Point mutations in an antibody Fv directed at a FeoA domain-containing protein

The target is a FeoA domain-containing protein from Lachnospiraceae.

Target sequence: MESLMNAKSGEVCTIKWMVGNPAVMDWIRGYDIEEGSQIQVIQQYSGSVIIGHGGVRLALDKTTAERIKI

Starting Fv, with heavy (HC) and light (LC) chains each numbered sequentially: VH: QVQLVQSGAEVKKPGSSVKVSCKASGGTLSRYSIGWVRQAPGQGLEWVGSVNAFFGTANYARKFQGRVTITADKSSNIAYMELTSLRFEDTAVYYCARLPGPYTDGGRAFPVGVEAVWGQGTTVTVSS VL: QSALTQPPSASGSPGQSVTISCTGTYNDVGYLNLVSWYQQHAGKVPKLMIFEASNRPSGVPDRFSGSKSGNTASLTVSGLQAEDEADYYCSSIDLSLRRVVFGGGTKLTVL

Co-folded model of the target and the binder:
């Protein structure tokens, strides 16, 4: 599985890398979500995803999620 | 737990401005949006706008565009809402709240599942 | 301008169940599970009862439940008690406009 957008709801993924807007990726890293982190895909919709890590949940749109590789 | 404490009641004349503050304690504003929601007497809740403290970006309801400025100062942990050209219909209780979203400018990401926290409200009365 | 539609009032007797609807569009209610429900007693600040359409914060009784189908979210209050008499607001995010939206509120009366 290459893009976070391709992950299924309930799947646990390890982030391989995050290659997008540096400010947005730095904002995400502030939640301890970075390369090597395990995340859970909470909800997957065709244009957005909700992920969970360490009790934190983030909603990501398609543009952001496409730039996170798993 | 984060608590939001707002500045005191204001009485203003039409055409003037008001600036309401919202200070966070027991936590930080840094990664979250602070929203401003008002409630006119006997009316429902109406979103005025929000600011993302990390990016310093704000979104406003269409009816307030051009009259409202919402800012956050991460170092002091205070958010502000300034409403200008006040009208009688701006009489309301103004709440700040830590709410989900809106999206950031650069990547459309925001936290969800965050327990909403509301300030105690600030009464703004616009009277001649 | 996007707004969520709620009935202006609802009522029930103690012990019964009441369901309050919140209808929006695909872009604010249907797309993601982002609907929140707030309870507001007269003269008090709003209190979060439901988030992400169906999740309860700690300290909210399990007789409050939320659901969503299509572009309509619902709050159900079962085992109705006198203290449940309040105004209830739904809220979400309009993803196309990037704006927070609120319903007009529902006054719940316990008979």
């Amino acid at each position: 599985m290459e893009s976070l957008m391709n992950a299924k709801s309930g799947e646990v993924c390890t982030i391989k890398w995050m290659v997008g807007n540096p400010a947005v990726m730095d904002w995400i890293r502030g939640y301890d979500i970075e390369e090597g982190s395990q995340i859970q895909v909470i909800q997957q919709y065709s244009g957005s995803v909700i992920i969970g890590h360490g009790g934190v949940r983030l909603a990501l749109d398609k543009t952001t999620a496409e730039r996170i590789k798993i | 737990q984060v608590q939001l404490v707002q500045s005191g009641a204001e009485v203003k004349k039409p055409g003037s401005s008001v600036k309401v503050s919202c200070k966070a304690s027991g936590g930080t504003l840094s990664r979250y949006s602070i929203g401003w929601v008002r409630q006119a007497p006997g009316q429902g809740l109406e979103w005025v706008g929000s600011v993302n403290a990390f990016f310093g970006t704000a979104n406003y309801a269409r009816k307030f565009q051009g009259r409202v400025t919402i800012t956050a100062d991460k170092s002091s942990n205070i958010a502000y809402m300034e409403l200008t050209s006040l009208r009688f219909e701006d009489t309301a209780v103004y709440y700040c709240a830590r709410l989900p979203g809106p999206y950031t400018d650069g990547g459309r990401a925001f936290p969800v599942g965050v327990e909403a926290v509301w300030g105690q409200g600030t009464t703004v009365t616009v009277s001649s | 301008q996007s707004a969520l539609t709620q009935p202006p009032s609802a009522s029930g007797s103690p012990g019964q169940s009441v369901t309050i609807s919140c209808t929006g569009t695909y872009n604010d209610v249907g797309y993601l599970n982002l609907v929140s429900w707030y309870q507001q007693h007269a003269g008090k600040v709003p209190k979060l009862m439901i988030f992400e359409a169906s999740n309860r914060p700690s300290g909210v009784p399990d007789r409050f439940s939320g659901s969503k189908s299509g572009n309509t979210a619902s709050l159900t209050v079962s085992g109705l008690q006198a203290e449940d008499e309040a105004d209830y607001y739904c809220s979400s995010i309009d993803l196309s406009l990037r704006r927070v939206v609120f319903g007009g509120g529902t006054k719940l009366t316990v008979l």

None of these binders has been made or assayed, and all structures and binding effects are predictions.

HC T104W, applied to the starting Fv, yields a looser predicted binder. HC Thr104, in CDR-H3, has no stable contact with the target, and the Trp mutant cannot be placed with confidence. The large indole may disturb the loop, but no contacts are available to confirm this.

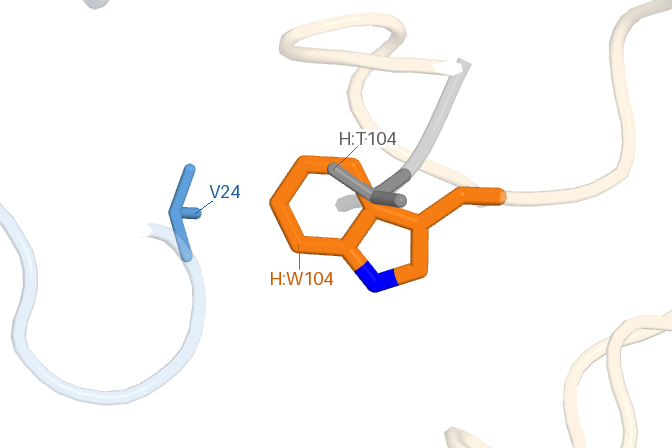
HC T104W near target Val24, with the old side chain in gray, the new one in orange and the target in blue. Here and below, any dashes link polar atoms that lie close in one sampled model; the discussion ignores those that don't recur across predictions.

The mutant carrying HC F110R is predicted to fall far short of the template, the best design so far. HC Phe110, in CDR-H3, rests against target Ala59, and their backbones are hydrogen-bonded. No reliable pose emerges with Arg, whose flexible, charged side chain probably suits this nonpolar contact poorly.

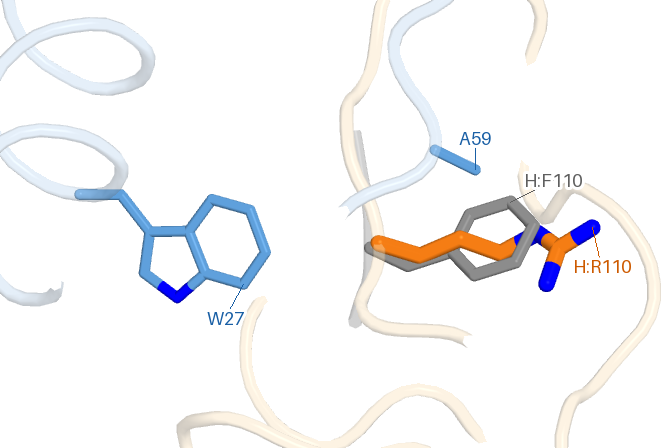
HC F110R with target Trp27 and Ala59.

Relative to the template, HC G106N seems to leave predicted complex formation unaffected. HC Gly106 in CDR-H3 makes no lasting contact, and Asn only grazes target Asp61. LC Tyr26 and LC Tyr31 gain contact with target Tyr45, while HC Arg108 loses its packing against target Asp61. These changes may offset each other, and the mutation is not kept.

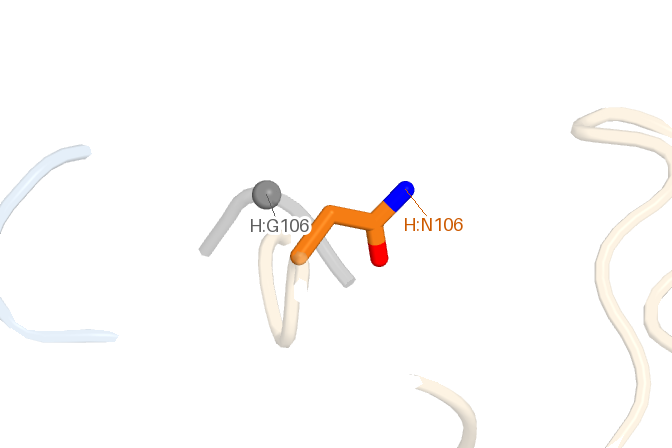
HC G106N, with the old binder laid onto the new pose and no target residue close enough to draw.

In the presence of HC V114D, predicted binding appears enhanced. Neither Val nor Asp at this CDR-H3 position engages the target steadily. Elsewhere, LC Asn33 now uses its backbone for its hydrogen bond to target Gln43. The contacts do not explain the gain, which may be indirect. This mutant becomes the template.

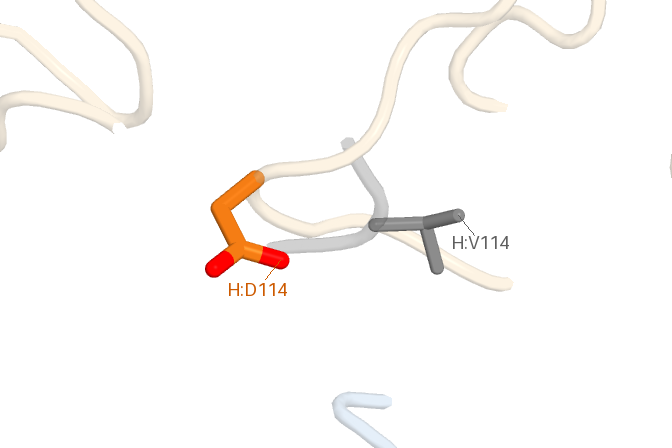
HC V114D, with the old binder laid onto the new pose and no target residue close enough to draw.

For HC R108W, the predicted effect on binding is favorable. HC Arg108, in CDR-H3, contacts only target Asp61. Trp preserves the backbone pairing with that residue and also spreads over target Ser48, Ala59 and Leu60, while HC Phe54 gains contact with target Asp26. The broad indole probably covers this strand surface better than a slender Arg. The mutation joins HC V114D in the template.

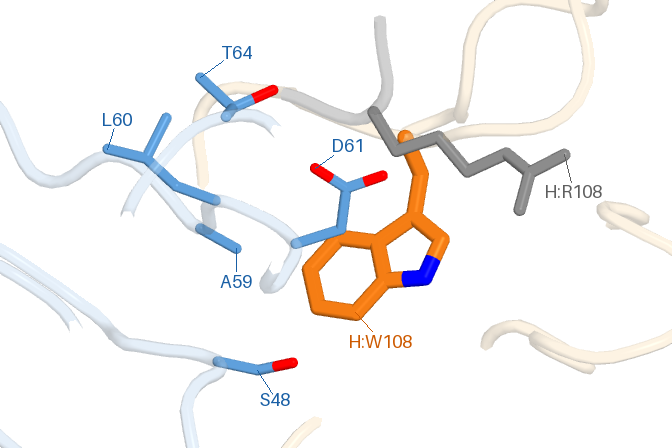
HC R108W with target Ser48, Ala59, Leu60, Asp61 and Thr64.

LC L32S gives a much looser binder in the prediction. LC Leu32 in CDR-L1 only brushes target Tyr45, and Ser makes similarly faint contact with target Ile50. LC Leu34 gains packing against that Ile, but LC Tyr31 loses its hydrogen bonds to target Tyr45 and Ser48, and HC Phe54 leaves target Asp26. The nonpolar bulk of Leu may help position the loop even when its own contact is slight.

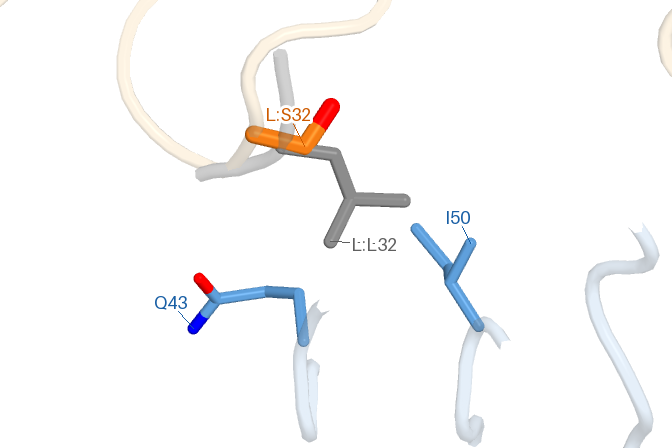
LC L32S with target Gln43 and Ile50, the old binder laid onto the new pose.

With HC F55Y, the Fv is expected to underperform the template by a wide margin. HC Phe55 in CDR-H2 lies against Ala23, Val24 and Trp27 on a target helix. Tyr adds a hydrogen bond to the backbone of target Ala23 but gives up Val24. HC Arg31 also loses contact with target Gly30, and LC Tyr31 moves from target Tyr45 to Gly47. Accommodating a hydroxyl on this hydrophobic patch apparently costs more than the new bond returns.

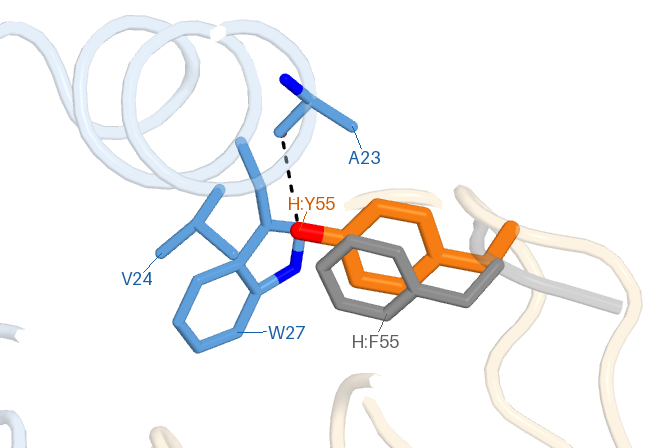
HC F55Y with target Ala23, Val24 and Trp27.

HC W108P seems to strongly disfavor the modelled complex relative to the template. Pro still pairs with the backbone of target Asp61 and touches that residue, but the contacts of Trp with target Ser48, Ala59 and Leu60 disappear. LC Tyr31 also loses its hydrogen bonds to the target. The small ring likely leaves the strand surface uncovered, and it may constrain CDR-H3 as well.

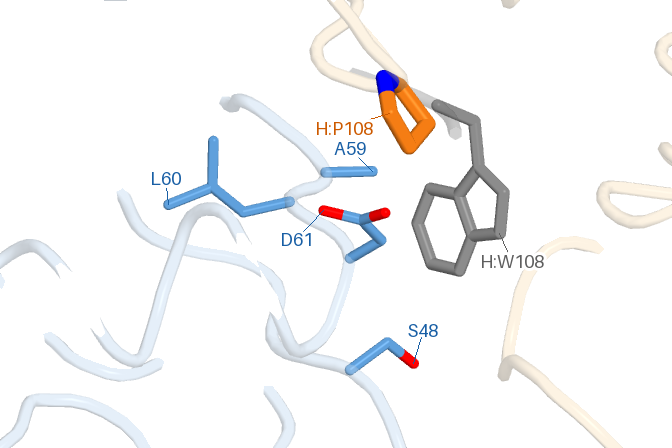
HC W108P with target Ser48, Ala59, Leu60 and Asp61.

With LC E52Y present, computed binding appears diminished. LC Glu52 in CDR-L2 forms a salt bridge with target Arg57, whereas Tyr only lies against it. LC Tyr31 also loses its bond to the backbone of target Tyr45. A neutral ring seems an inadequate substitute for a complementary charge here.

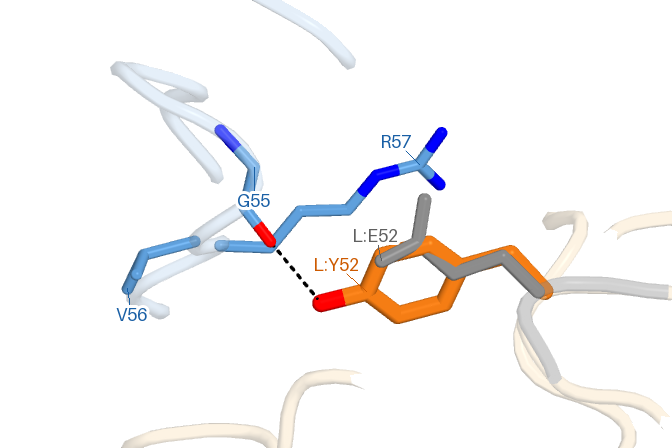
LC E52Y with target Gly55, Val56 and Arg57, the old binder laid onto the new pose.

The predicted effect of LC Y31F is strongly unfavorable. LC Tyr31 in CDR-L1 packs against target Tyr45 and hydrogen-bonds to its backbone and to target Ser48. Phe keeps the packing and forms a backbone hydrogen bond to target Gln43, but loses the original bonds. One interpretation is that a bulky ring sits poorly here unless a hydroxyl anchors it.

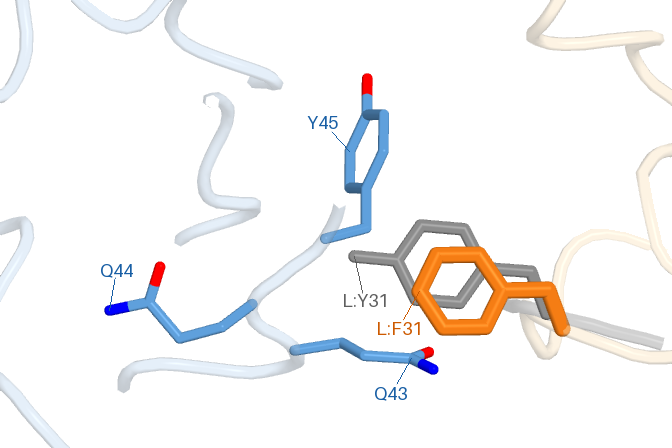
LC Y31F with target Gln43, Gln44 and Tyr45, the old binder laid onto the new pose.

Introducing HC G113R yields a binder predicted to be weaker than the template. HC Gly113 in CDR-H3 lightly touches target Arg57, and the Arg that replaces it finds no stable partner. Repulsion between the positive charges, or the loss of glycine's backbone freedom, could be responsible, although the contacts establish neither.

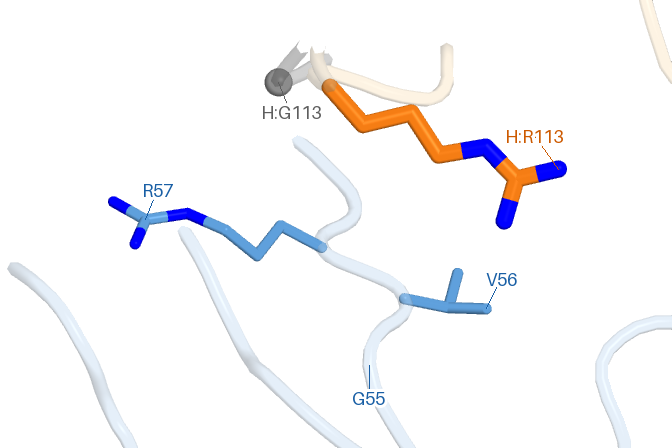
HC G113R with target Gly55, Val56 and Arg57.

The mutant carrying LC Y31G outperforms the template in predicted binding. Gly gives up the contacts of Tyr with target Tyr45 and Ser48, and its backbone bonds to target Gln43. Neighboring LC Leu32 now settles against target Gln43, Ser48 and Val49. Since Phe also lacks the hydroxyl and also bonds to that Gln, the benefit probably comes from removing the ring or freeing the backbone, which lets the Leu approach the strands. The mutation is carried into the template.

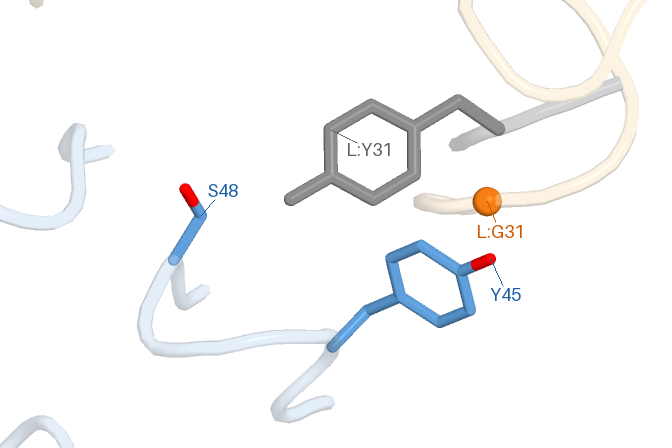
LC Y31G with target Tyr45 and Ser48.

Compared with this template, HC W108N is predicted to greatly disfavor complex formation. Asn retains the backbone pairing and contact with target Asp61 and adds a backbone hydrogen bond to target Thr64, but does not cover target Ser48, Ala59 or Leu60. The pose shifts, with LC Gly31 losing target Gln43 and LC Leu32 losing target Ser48 and Val49. As with Pro, backbone bonding appears insufficient without the broad side chain.

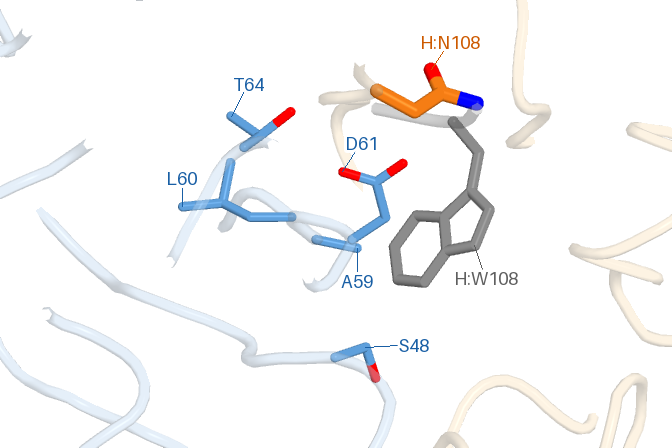
HC W108N with target Ser48, Ala59, Leu60, Asp61 and Thr64.

In the presence of LC N33I, modelled binding appears sharply diminished. Ile at this CDR-L1 position keeps the backbone hydrogen bond to target Gln43 but not the packing that Asn makes against it. LC Leu32 loses target Gln43, Ser48 and Val49, despite new contacts of LC Tyr26 with target Tyr45 and LC Leu34 with target Ile50. The branched, nonpolar side chain may suit both the polar Gln and the loop conformation poorly.

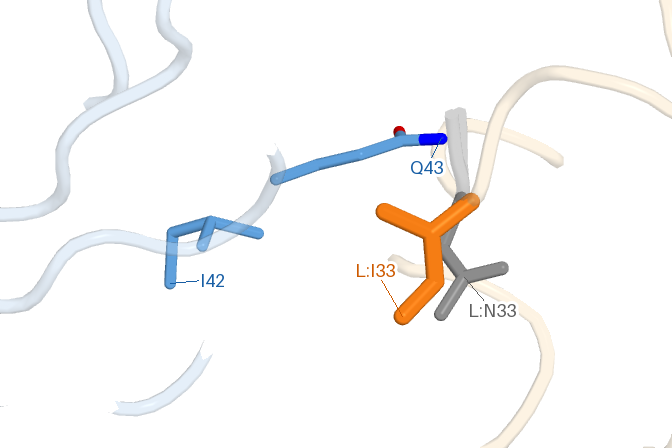
LC N33I with target Ile42 and Gln43, the old binder laid onto the new pose.

For HC V112F, the computed effect on binding is highly unfavorable. HC Val112 in CDR-H3 sits against target Arg57, with their backbones paired. Phe keeps the pairing but turns its packing toward target Ile50 and Ala59. HC Pro111 gains contact with target Tyr31, while LC Leu32 loses target Val49. The larger ring may crowd the strand surface shared with CDR-L1, so new hydrophobic contacts bring no net benefit.

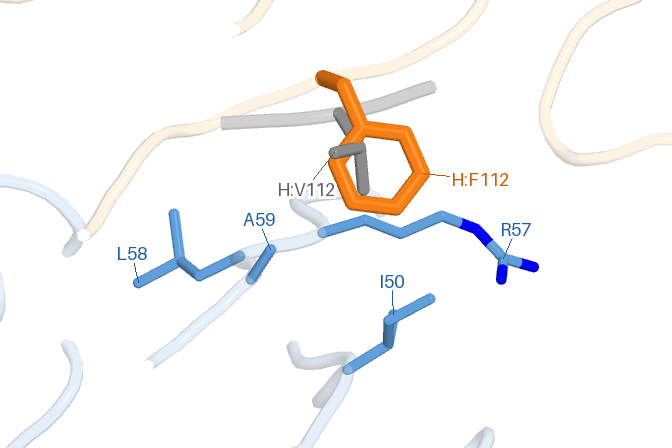
HC V112F with target Ile50, Arg57, Leu58 and Ala59.

The best design combines HC V114D, HC R108W and LC Y31G. It is predicted to bind far better than the starting Fv, and its interface is modelled with confidence.

Final sequence: VH: QVQLVQSGAEVKKPGSSVKVSCKASGGTLSRYSIGWVRQAPGQGLEWVGSVNAFFGTANYARKFQGRVTITADKSSNIAYMELTSLRFEDTAVYYCARLPGPYTDGGWAFPVGDEAVWGQGTTVTVSS VL: QSALTQPPSASGSPGQSVTISCTGTYNDVGGLNLVSWYQQHAGKVPKLMIFEASNRPSGVPDRFSGSKSGNTASLTVSGLQAEDEADYYCSSIDLSLRRVVFGGGTKLTVL

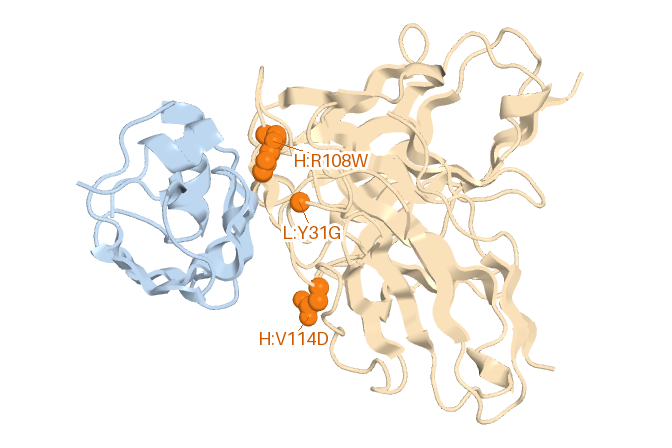
The final complex, with the target in pale blue, the binder in pale orange and the side chains that differ from the start as orange spheres.

The predictions favor a CDR-H3 that pairs its backbone with target Arg57, Ala59 and Asp61, through a compact Val at HC 112, a nonpolar Phe at HC 110 and a broad Trp at HC 108. On the target helix, Trp27 is met by HC Phe54, Phe55, Ala109 and Pro111, while HC Arg31 engages target Gly30 and Tyr31. Among these binder positions only HC 55 was varied, and it prefers a ring without a hydroxyl. Gly at HC 113 and Asp at HC 114 are also favored, for less certain reasons.

In the light chain, the predictions favor Gly at 31, Leu at 32 against the target strands, Asn at 33 beside target Gln43, and an acidic residue at 52 opposite target Arg57. They argue against Arg at HC 110 or 113, bulky aromatics at HC 104 or 112, Pro or Asn at HC 108, Phe at LC 31, and substitutions that displace LC Leu32 or remove the salt bridge to target Arg57.